# Binder Mutations at the Interface of a Bacterial Putative Nucleic Acid-Binding Protein

Target, a putative nucleic acid-binding protein from Bacteria: MSKVFLDTNIFIYLIEDRGVNGRRAAELLDRMTERRDSVYTSTLTLGEVLTLPLQKEDVKLADQYERILTSPGVHLLDFDRVAARIYARVRLDKGIKAPDAMQLSIAAAAQCDLFVTNDDRLSRKIVPGIHFVSGLERVPL

Starting design, a nanobody, with both chains numbered sequentially as shown: QVQLQESGGGLVQAGGSLRLSCAASGSILFLARGGWYRQAPGKQREFVAISGLSSTDYAGSVKGRFTISRDNAKNTVYLQMNSLEPEDTAVYYCNVRFLENSYWGQGTQVTVSA

Structure prediction before any mutation:
């Protein structure tokens, strides 16, 4: 049983992608259910998934993302004071941009074991407070 | 809280067909596994079929006769039951599994007469 933080793109793949990334995201969720893992994400994820639907005035898709991310069993986390202190340390790595640093620091503050992202540059980073940062194809579950 | 409502049960003659539906509240099926179990009188609840996000599985006794499907946008799981036999008579329960959580419906009766 692990605490797994899912980055923004993972939810987009689950909802919108019929290709390999969509299939890998679906496989991850099935494995997590078999293992009784916990799903974590952030209110920043919510904001990011809503941006394009709002630009396109796609109310149905926006409502769908909102309901999915607020589903029972999804831990939707805020950027709090603990995360803010971790954020400052994460930003010492100049290769980690501010939105990614927010996500990573929220995951670290919640003591997540795994951070799943499809950003290859992040999946190779060592982040204090997170055991593994992993891409979809290499998730150690 | 996730609520499940089964429908589509009833009385049918052997060789007939029924289609069960399970409507879940919210949008949980985008993240969850949906499935069916059944319980005959005097027996323990047994697995029938499961629709995961990436794969499906069936009990051996129903393979080739039953087909599970899902519509995530409608948050609904279906069980198409063909070539029904009297041994399929049971209360059929919908189950939704999401991570550490498991949700159950109230069940729908399926009765197959000879």
């Amino acid at each position: 049983m692990s605490k797994v933080f899912l980055d923004t793109n993972i939810f987009i793949y689950l909802i919108e992608d019929r290709g390999v990334n969509g299939r890998r995201a679906a496989e991850l969720l099935d494995r997590m259910t078999e293992r009784r893992d916990s799903v974590y994400t952030s209110t920043l994820t919510l904001g990011e998934v809503l941006t394009l639907p709002l630009q396109k005035e796609d109310v149905k898709l926006a409502d769908q993302y909102e309901r999915i991310l607020t589903s029972p069993g999804v831990h939707l986390l805020d950027f709090d004071r603990v995360a803010a202190r971790i954020y400052a340390r994460v930003r010492l790595d100049k290769g980690i941009k501010a939105p990614d640093a927010m996500q990573l620091s929220i995951a670290a503050a919640a003591q997540c074991d795994l951070f799943v992202t499809n950003d290859d540059r992040l999946s190779r980073k060592i982040v204090p407070g997170i055991h593994f940062v992993s891409g979809l194809e290499r998730v150690p579950l | 809280q996730v609520q499940l409502q089964e429908s589509g049960g009833g009385l049918v003659q052997a060789g007939g067909s029924l289609r069960l539906s399970c409507a879940a509240s919210g949008s949980i099926l985008f993240l969850a596994r949906g499935g069916w179990y059944r319980q005959a009188p005097g027996k323990q609840r047994e697995f029938v079929a499961i629709s995961g996000l990436s794969s499906t599985d069936y009990a051996g006794s129903v393979k080739g006769r039953f087909t599970i499907s899902r519509d995530n946008a409608k948050n609904t799981v279906y069980l198409q039951m063909n070539s029904l036999e009297p041994e399929d008579t049971a209360v059929y329960y919908c189950n939704v599994r999401f991570l550490e959580n498991s949700y159950w419906g109230q069940g729908t009766q399926v009765t197959v007469s000879a």

All structures and binding outcomes below were computed from predicted interfaces, and none has been measured.

## CDR3 and CDR2

The first mutant carried R97Q + E100L, both in CDR3. In the starting design, which was the first working design, R97 lay against the target's T33 with its charge close to the like-charged R36, and E100 only grazed the target's R36, D37 and S38. Looking at R97Q + E100L, the predicted binding verdict was unfavorable, a plain loss, and neither mutation was kept. Q97 had only marginal contact with T33. L100 rested against R36, but the neighboring L99 no longer reached D37 or S38. Leucine probably offered little to this charged, polar stretch of the target, though the pair leaves the two effects unseparated.

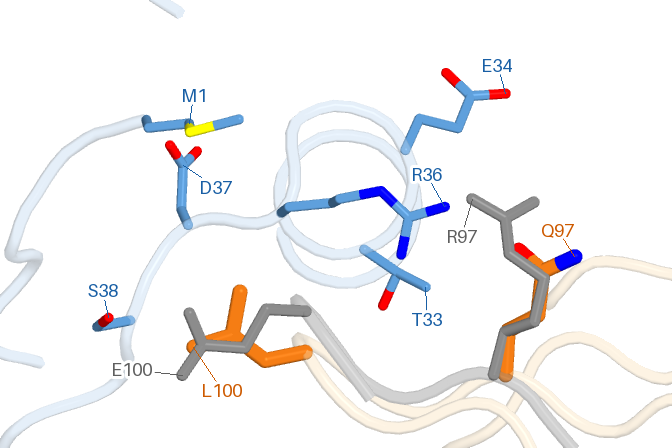
Close-up of R97Q + E100L near target residues T33, R36, D37 and S38, with the old side chains in gray, the new ones in orange and the target's residues in blue. Throughout, dashed lines are the polar contacts of just the one model drawn; the description keeps to bonds found in a majority of the models.

The next mutant, L53I + S55Y, changed CDR2. L53 lay against the target's A26, L29 and D30 and made a backbone hydrogen bond to D30, while S55 had slight contact with D30. With L53I + S55Y, binding was predicted to come out plainly stronger than for the working design, and both mutations were carried forward. I53 kept every contact of L53. Y55 lay against D30 and hydrogen-bonded to E34. The larger aromatic side chain, with its hydroxyl, probably supplied contact that serine could not, although no variant isolated it.

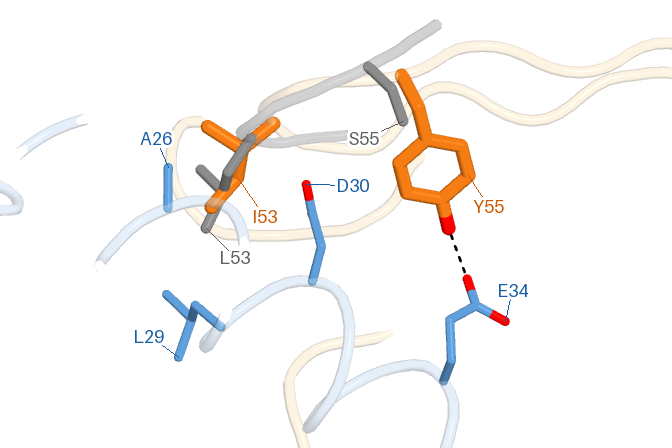
Close-up of L53I + S55Y near target residues A26, L29, D30 and E34.

R97A + F98Y returned to CDR3. In the working design R97 touched the target's T33 and R36, and F98 lay over G73 and V74. Introduced into the working design, R97A + F98Y was predicted to produce a plain loss in binding to the target, and it was set aside. A97 only brushed T33. Y98 gained a hydrogen bond to S71 and lay against S71 and G73, but the binder's R33 lost its salt bridge with E34. The new polar contact probably did not compensate for the lost charge pairing.

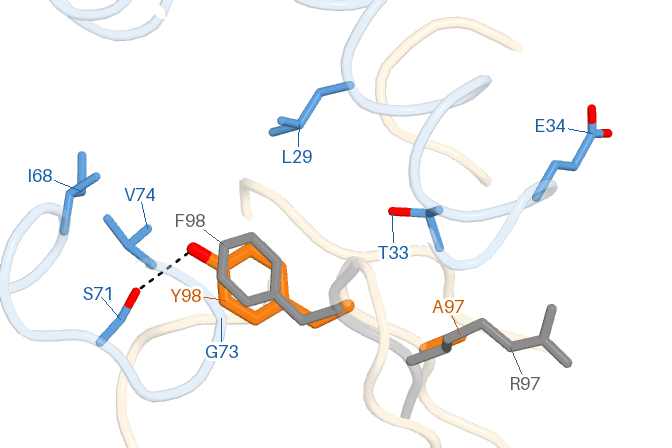
Close-up of R97A + F98Y near target residues T33, E34, S71, G73 and V74.

S54N + L99H joined a CDR2 mutation to one in CDR3. S54 hydrogen-bonded to the target's D30 through both its backbone and its side chain. L99 sat among the target's L29, M32, V39 and G73, with a backbone hydrogen bond to T33. Binding was evaluated computationally for S54N + L99H, which was predicted to hurt it badly, so the working design stood. The mutant's placement could not be modelled reliably, so its contacts cannot be read. Histidine, more polar than leucine, may suit this largely hydrophobic site poorly.

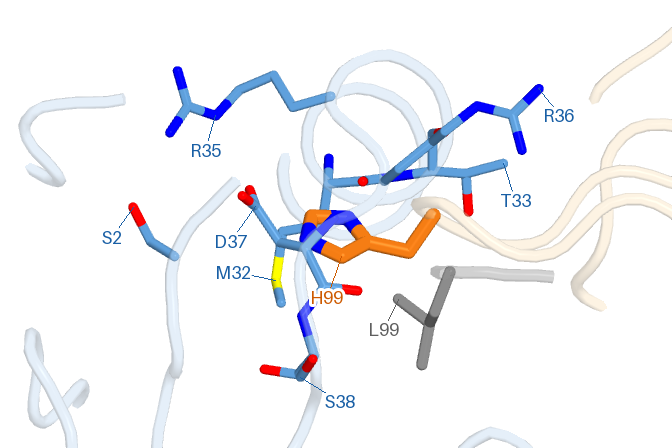
Close-up of L99H, laid onto the earlier design's pose, near target residues M32, T33, D37 and S38.

G52V + R97H again paired the two loops. G52 barely met the target's D30, and R97 lay against T33 and R36. Looking at G52V + R97H, the predicted binding verdict was strongly unfavorable, and neither mutation was retained. V52 still had little contact with D30. H97 hydrogen-bonded to the backbone of T33 but left R36. Nearby, I53 lost L29 and D30, including its backbone hydrogen bond, while R33 gained a salt bridge with D30. The bulkier residue at position 52 may have disturbed I53, but the pair does not settle this.

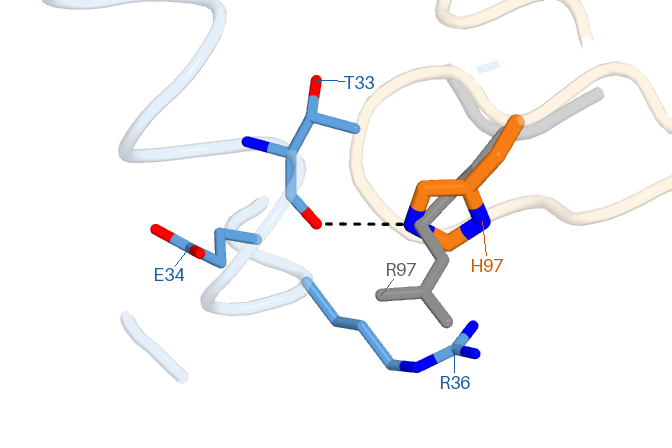
Close-up of R97H near target residues T33, E34 and R36.

## CDR1 and CDR3

S27Q + F98V brought in CDR1. S27 had only light contact with the target's R67, and F98 covered G73 and V74. With S27Q + F98V, binding was predicted to come out plainly weaker than for the working design, which remained unchanged. Q27 did rest against R67, but V98 merely skimmed T33 and P72, and L99 lost its contact with L29. Valine is smaller than phenylalanine and probably covered too little of the target's surface here.

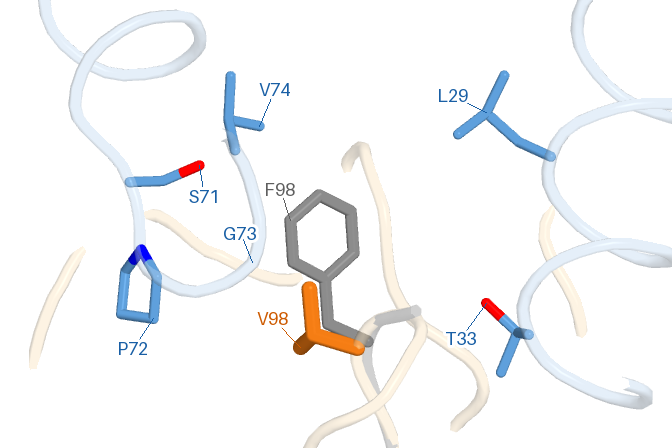
Close-up of F98V near target residues T33, P72, G73 and V74.

In R33I + E100P, the CDR1 residue R33 had formed a salt bridge with the target's E34. E100 had paired backbone to backbone with D37, and its side chain had hydrogen-bonded to S38 and H75. Introduced into the working design, R33I + E100P was predicted to produce a large loss in binding to the target, and it was not adopted. No dependable pose was available to show the new contacts. Isoleucine carries no charge to pair with E34, which is a likely part of the loss, but the contribution of E100P is unknown.

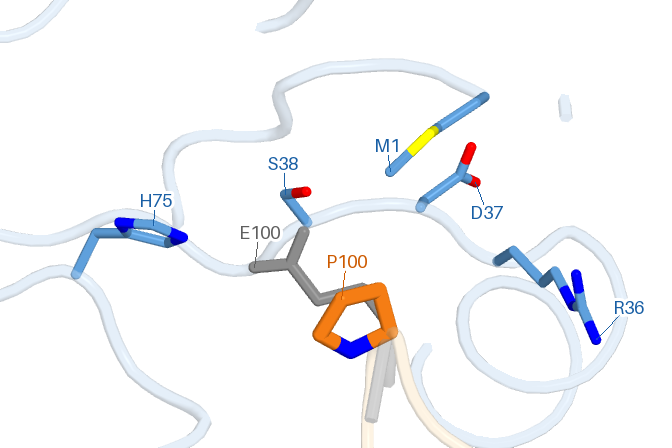
Close-up of E100P near target residues R36, D37, S38 and H75.

S27T + R97Y changed the same two loops. S27 still made slight contact with the target's R67, and R97 lay against T33 and R36. Binding was evaluated computationally for S27T + R97Y, which was predicted to hurt it severely, and the working design was left alone. T27 had no lasting contact with the target, and Y97 only just met T33. R33 gave up its salt bridge with E34, and Y55 lost its hydrogen bond to the same residue. Tyrosine's ring was probably a poor substitute for arginine's long, charged side chain.

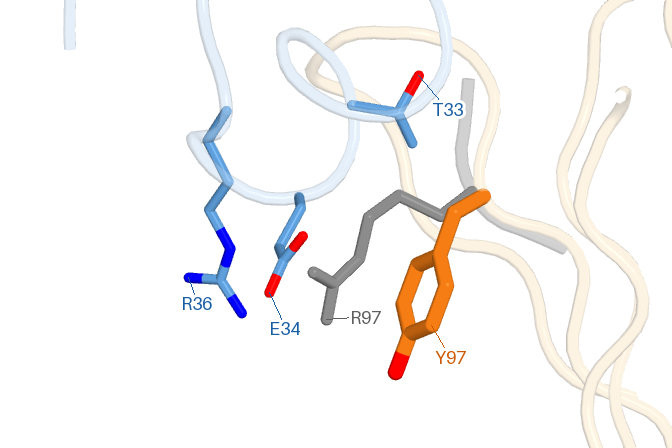
Close-up of R97Y near target residues T33, E34 and R36.

## CDR2 beside CDR3

S54K + E100T altered two residues with established hydrogen bonds: S54 to the target's D30, and E100 to D37, S38 and H75. Looking at S54K + E100T, the predicted binding verdict was strongly unfavorable, and both mutations were dropped. K54 formed a salt bridge with the target's E27 but lost both bonds to D30. T100 lay against R36 and D37 without the former hydrogen bonds. I53 also lost its backbone bond to D30. The new charge pair apparently did not make up for this lost polar network.

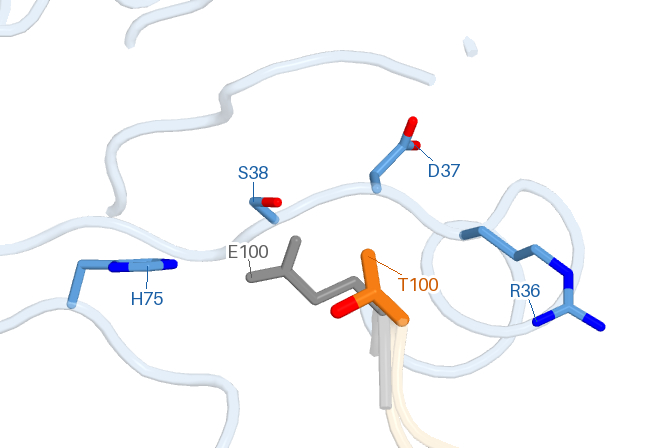
Close-up of E100T near target residues R36, D37, S38 and H75.

S54T + S102E started from the same S54 contacts with the target's D30, while S102 scarcely touched R36. With S54T + S102E, binding was predicted to come out plainly stronger than for the working design, and both mutations were carried forward. T54 kept both hydrogen bonds to D30 and also lay against A26 and E27. E102 formed a salt bridge with R36. Threonine retains serine's hydroxyl and adds a little bulk, while glutamate brings the charge opposite to R36. Either or both may explain the gain.

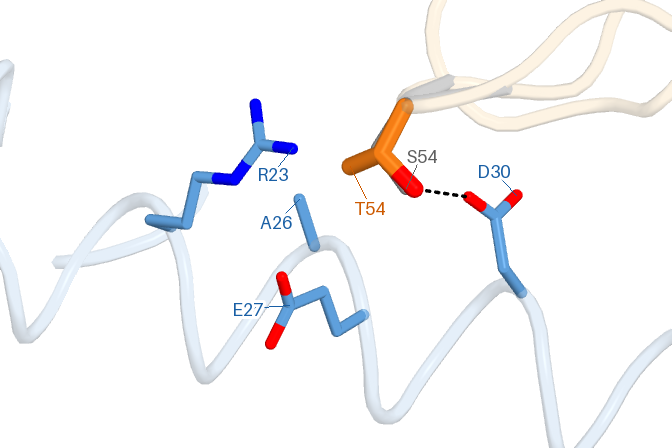
Close-up of S54T near target residues R23, A26, E27 and D30.

## Contacts across the three loops

I28T + E100N combined CDR1 and CDR3. I28 only grazed the target's S71, whereas E100 held its hydrogen bonds to D37, S38 and H75. Introduced into the working design, I28T + E100N was predicted to produce no net change in binding to the target, and it was not carried forward. T28 made faint contact with R67. N100 kept the backbone pairing with D37 and the bond to S38, lost H75 and rested against R36. Asparagine is also polar, which may be why much of the bonding survived.

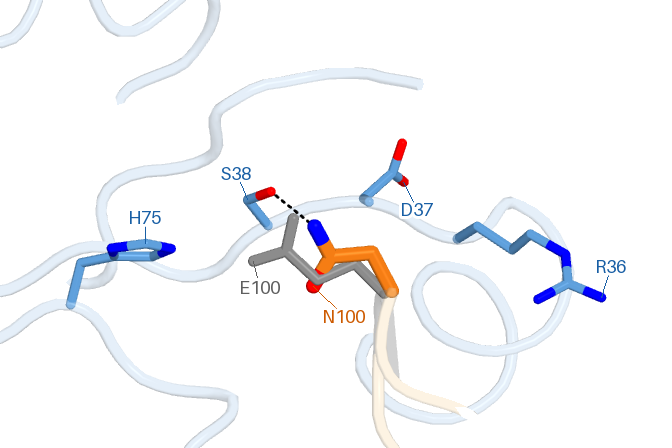
Close-up of E100N near target residues R36, D37, S38 and H75.

F30Y + Y55K changed CDR1 and CDR2. F30 lay against the target's I15 and I68, and Y55 against D30 and E34, with a hydrogen bond to E34. Binding was evaluated computationally for F30Y + Y55K, which was predicted to hurt it greatly, so neither mutation stayed. Y30 kept I15 but lost I68. K55 had only weak contact with D30, and both I53 and T54 lost their backbone bonds to that residue. Lysine's charge is opposite to those of D30 and E34, yet it formed no salt bridge and probably could not replace the aromatic contact.

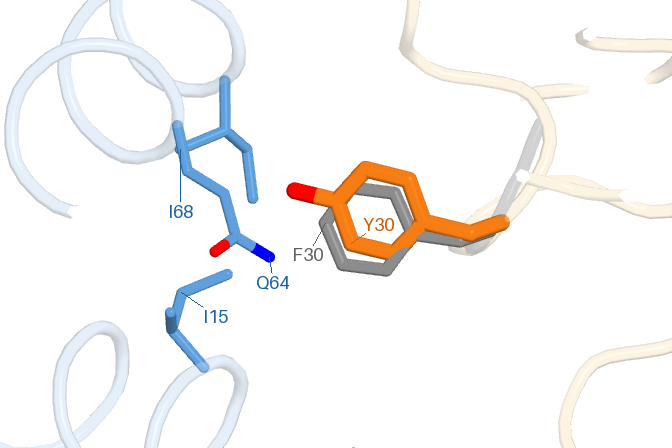
Close-up of F30Y near target residues I15, Q64 and I68.

E100A + N101V changed adjacent CDR3 residues. E100 had its backbone pairing with the target's D37 and side-chain bonds to S38 and H75, while N101 lightly touched P72 and G73. Looking at E100A + N101V, the predicted binding verdict was favorable, a plain gain, and both mutations entered the working design. A100 kept only the backbone pairing. V101 rested against P72, R97 gained a hydrogen bond to the backbone of T33, and F98 reached L29. Valine's hydrophobic side chain probably suits P72 better than asparagine's polar one.

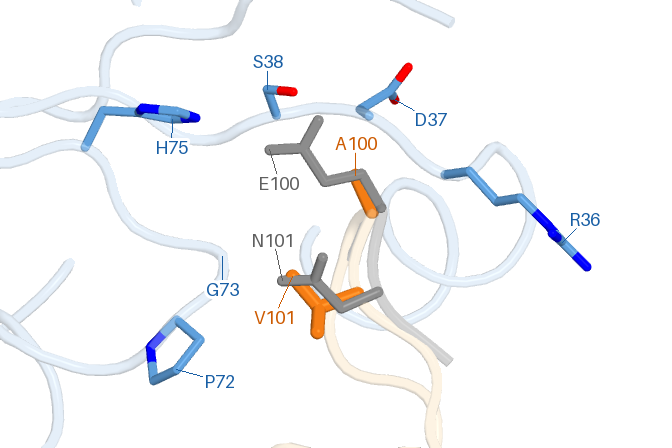
Close-up of E100A + N101V near target residues D37, S38, P72, G73 and H75.

L31I + R97T paired CDR1 with CDR3. L31 lay against the target's L29 and I68. R97 touched T33 and R36 and hydrogen-bonded to the backbone of T33. With L31I + R97T, binding was predicted to come out far weaker than for the working design, which was retained. The modelled placement was too uncertain to reveal the new contacts. Threonine is shorter than arginine and uncharged, so it probably could not maintain the same reach.

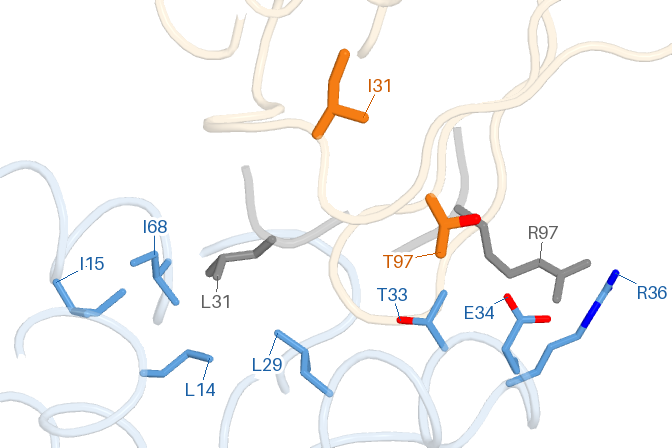
Close-up of L31I + R97T, laid onto the earlier design's pose, near target residues L29, T33, R36 and I68.

L31V + T54W changed CDR1 and CDR2. L31 again met the target's L29 and I68, and T54 lay against A26 and E27 with its two hydrogen bonds to D30. Introduced into the working design, L31V + T54W was predicted to produce a large loss in binding to the target, and it was rejected. V31 exchanged L29 for L14. W54 lay only against R23, without the bonds to D30, and I53 lost L29 and D30 as well. Tryptophan was probably too large for the place occupied by threonine.

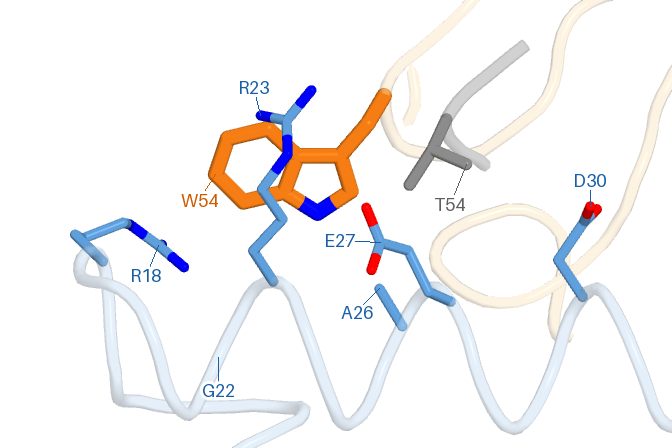
Close-up of T54W near target residues R23, A26, E27 and D30.

Y55E + L99S affected CDR2 and CDR3. Y55 contacted the target's D30 and E34, and L99 sat among L29, M32, V39 and G73. Binding was evaluated computationally for Y55E + L99S, which was predicted to hurt it heavily, and neither mutation was accepted. E55 hardly reached D30. S99 kept its backbone bond to T33 and gained a side-chain bond to the backbone of D37, but of the hydrophobic residues it kept only V39. Glutamate's negative charge was probably unwelcome beside D30 and E34, and the smaller serine may have added to the loss.

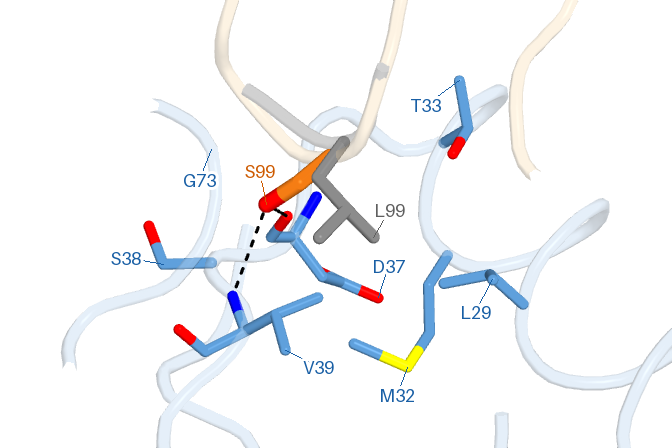
Close-up of L99S near target residues L29, M32, T33, D37, V39 and G73.

F30L + L31I changed neighbors in CDR1. F30 covered the target's I15, Q64 and I68, and L31 touched L29 and I68. Looking at F30L + L31I, the predicted binding verdict was unfavorable, a plain loss, and the working design did not change. L30 touched only Q64, while I31 kept its contacts and added L14. Elsewhere, L99 lost L29 and V101 lost P72. Leucine lacks phenylalanine's broad ring, which probably explains the reduced cover at position 30.

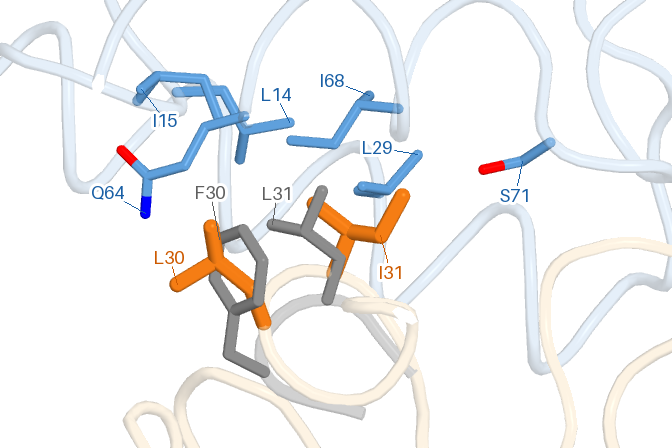
Close-up of F30L + L31I near target residues L14, I15, L29, Q64 and I68.

## The overall best design

The best design overall was the one reached with E100A + N101V. It combines L53I, S54T, S55Y, E100A, N101V and S102E, and was predicted to bind far better than the starting design.

Final design: QVQLQESGGGLVQAGGSLRLSCAASGSILFLARGGWYRQAPGKQREFVAISGITYTDYAGSVKGRFTISRDNAKNTVYLQMNSLEPEDTAVYYCNVRFLAVEYWGQGTQVTVSA

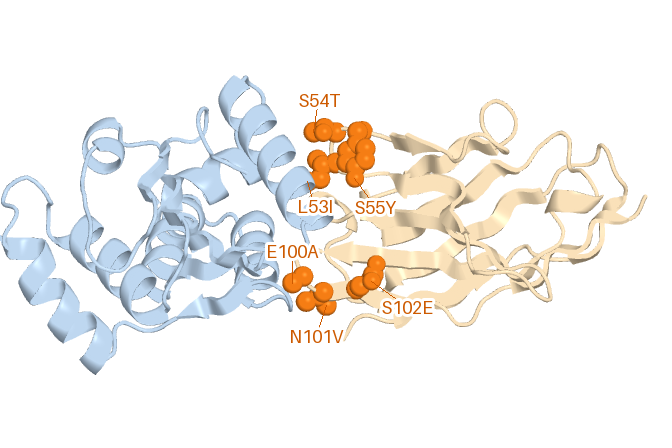
The whole final complex, with the target in pale blue, the binder in pale orange and the side chains that differ from the start as orange spheres.

## What this target wants from a binder

The predictions favor a binder that surrounds the target's L29, D30, T33 and E34 with hydrophobic, hydrogen-bonding and charged contacts. In CDR1, they favor phenylalanine at 30, leucine at 31 and arginine at 33, the last paired with E34. In CDR2, they favor isoleucine at 53, a small hydroxyl residue at 54 to hold D30, and tyrosine at 55. Charged replacements at 55, and larger ones at 54, coincided with large predicted losses.

In CDR3, they favor arginine at 97 despite the nearby R36, since all five replacements tried there accompanied losses. They also favor phenylalanine at 98 and leucine at 99, where smaller or more polar side chains fared worse. Position 100 seems to need its backbone pairing with D37 more than a particular side chain, as alanine and asparagine were both tolerated. Valine at 101 suits P72, and glutamate at 102 suits R36.

Most of these lessons rest on paired mutations, so the share owed to each position remains uncertain.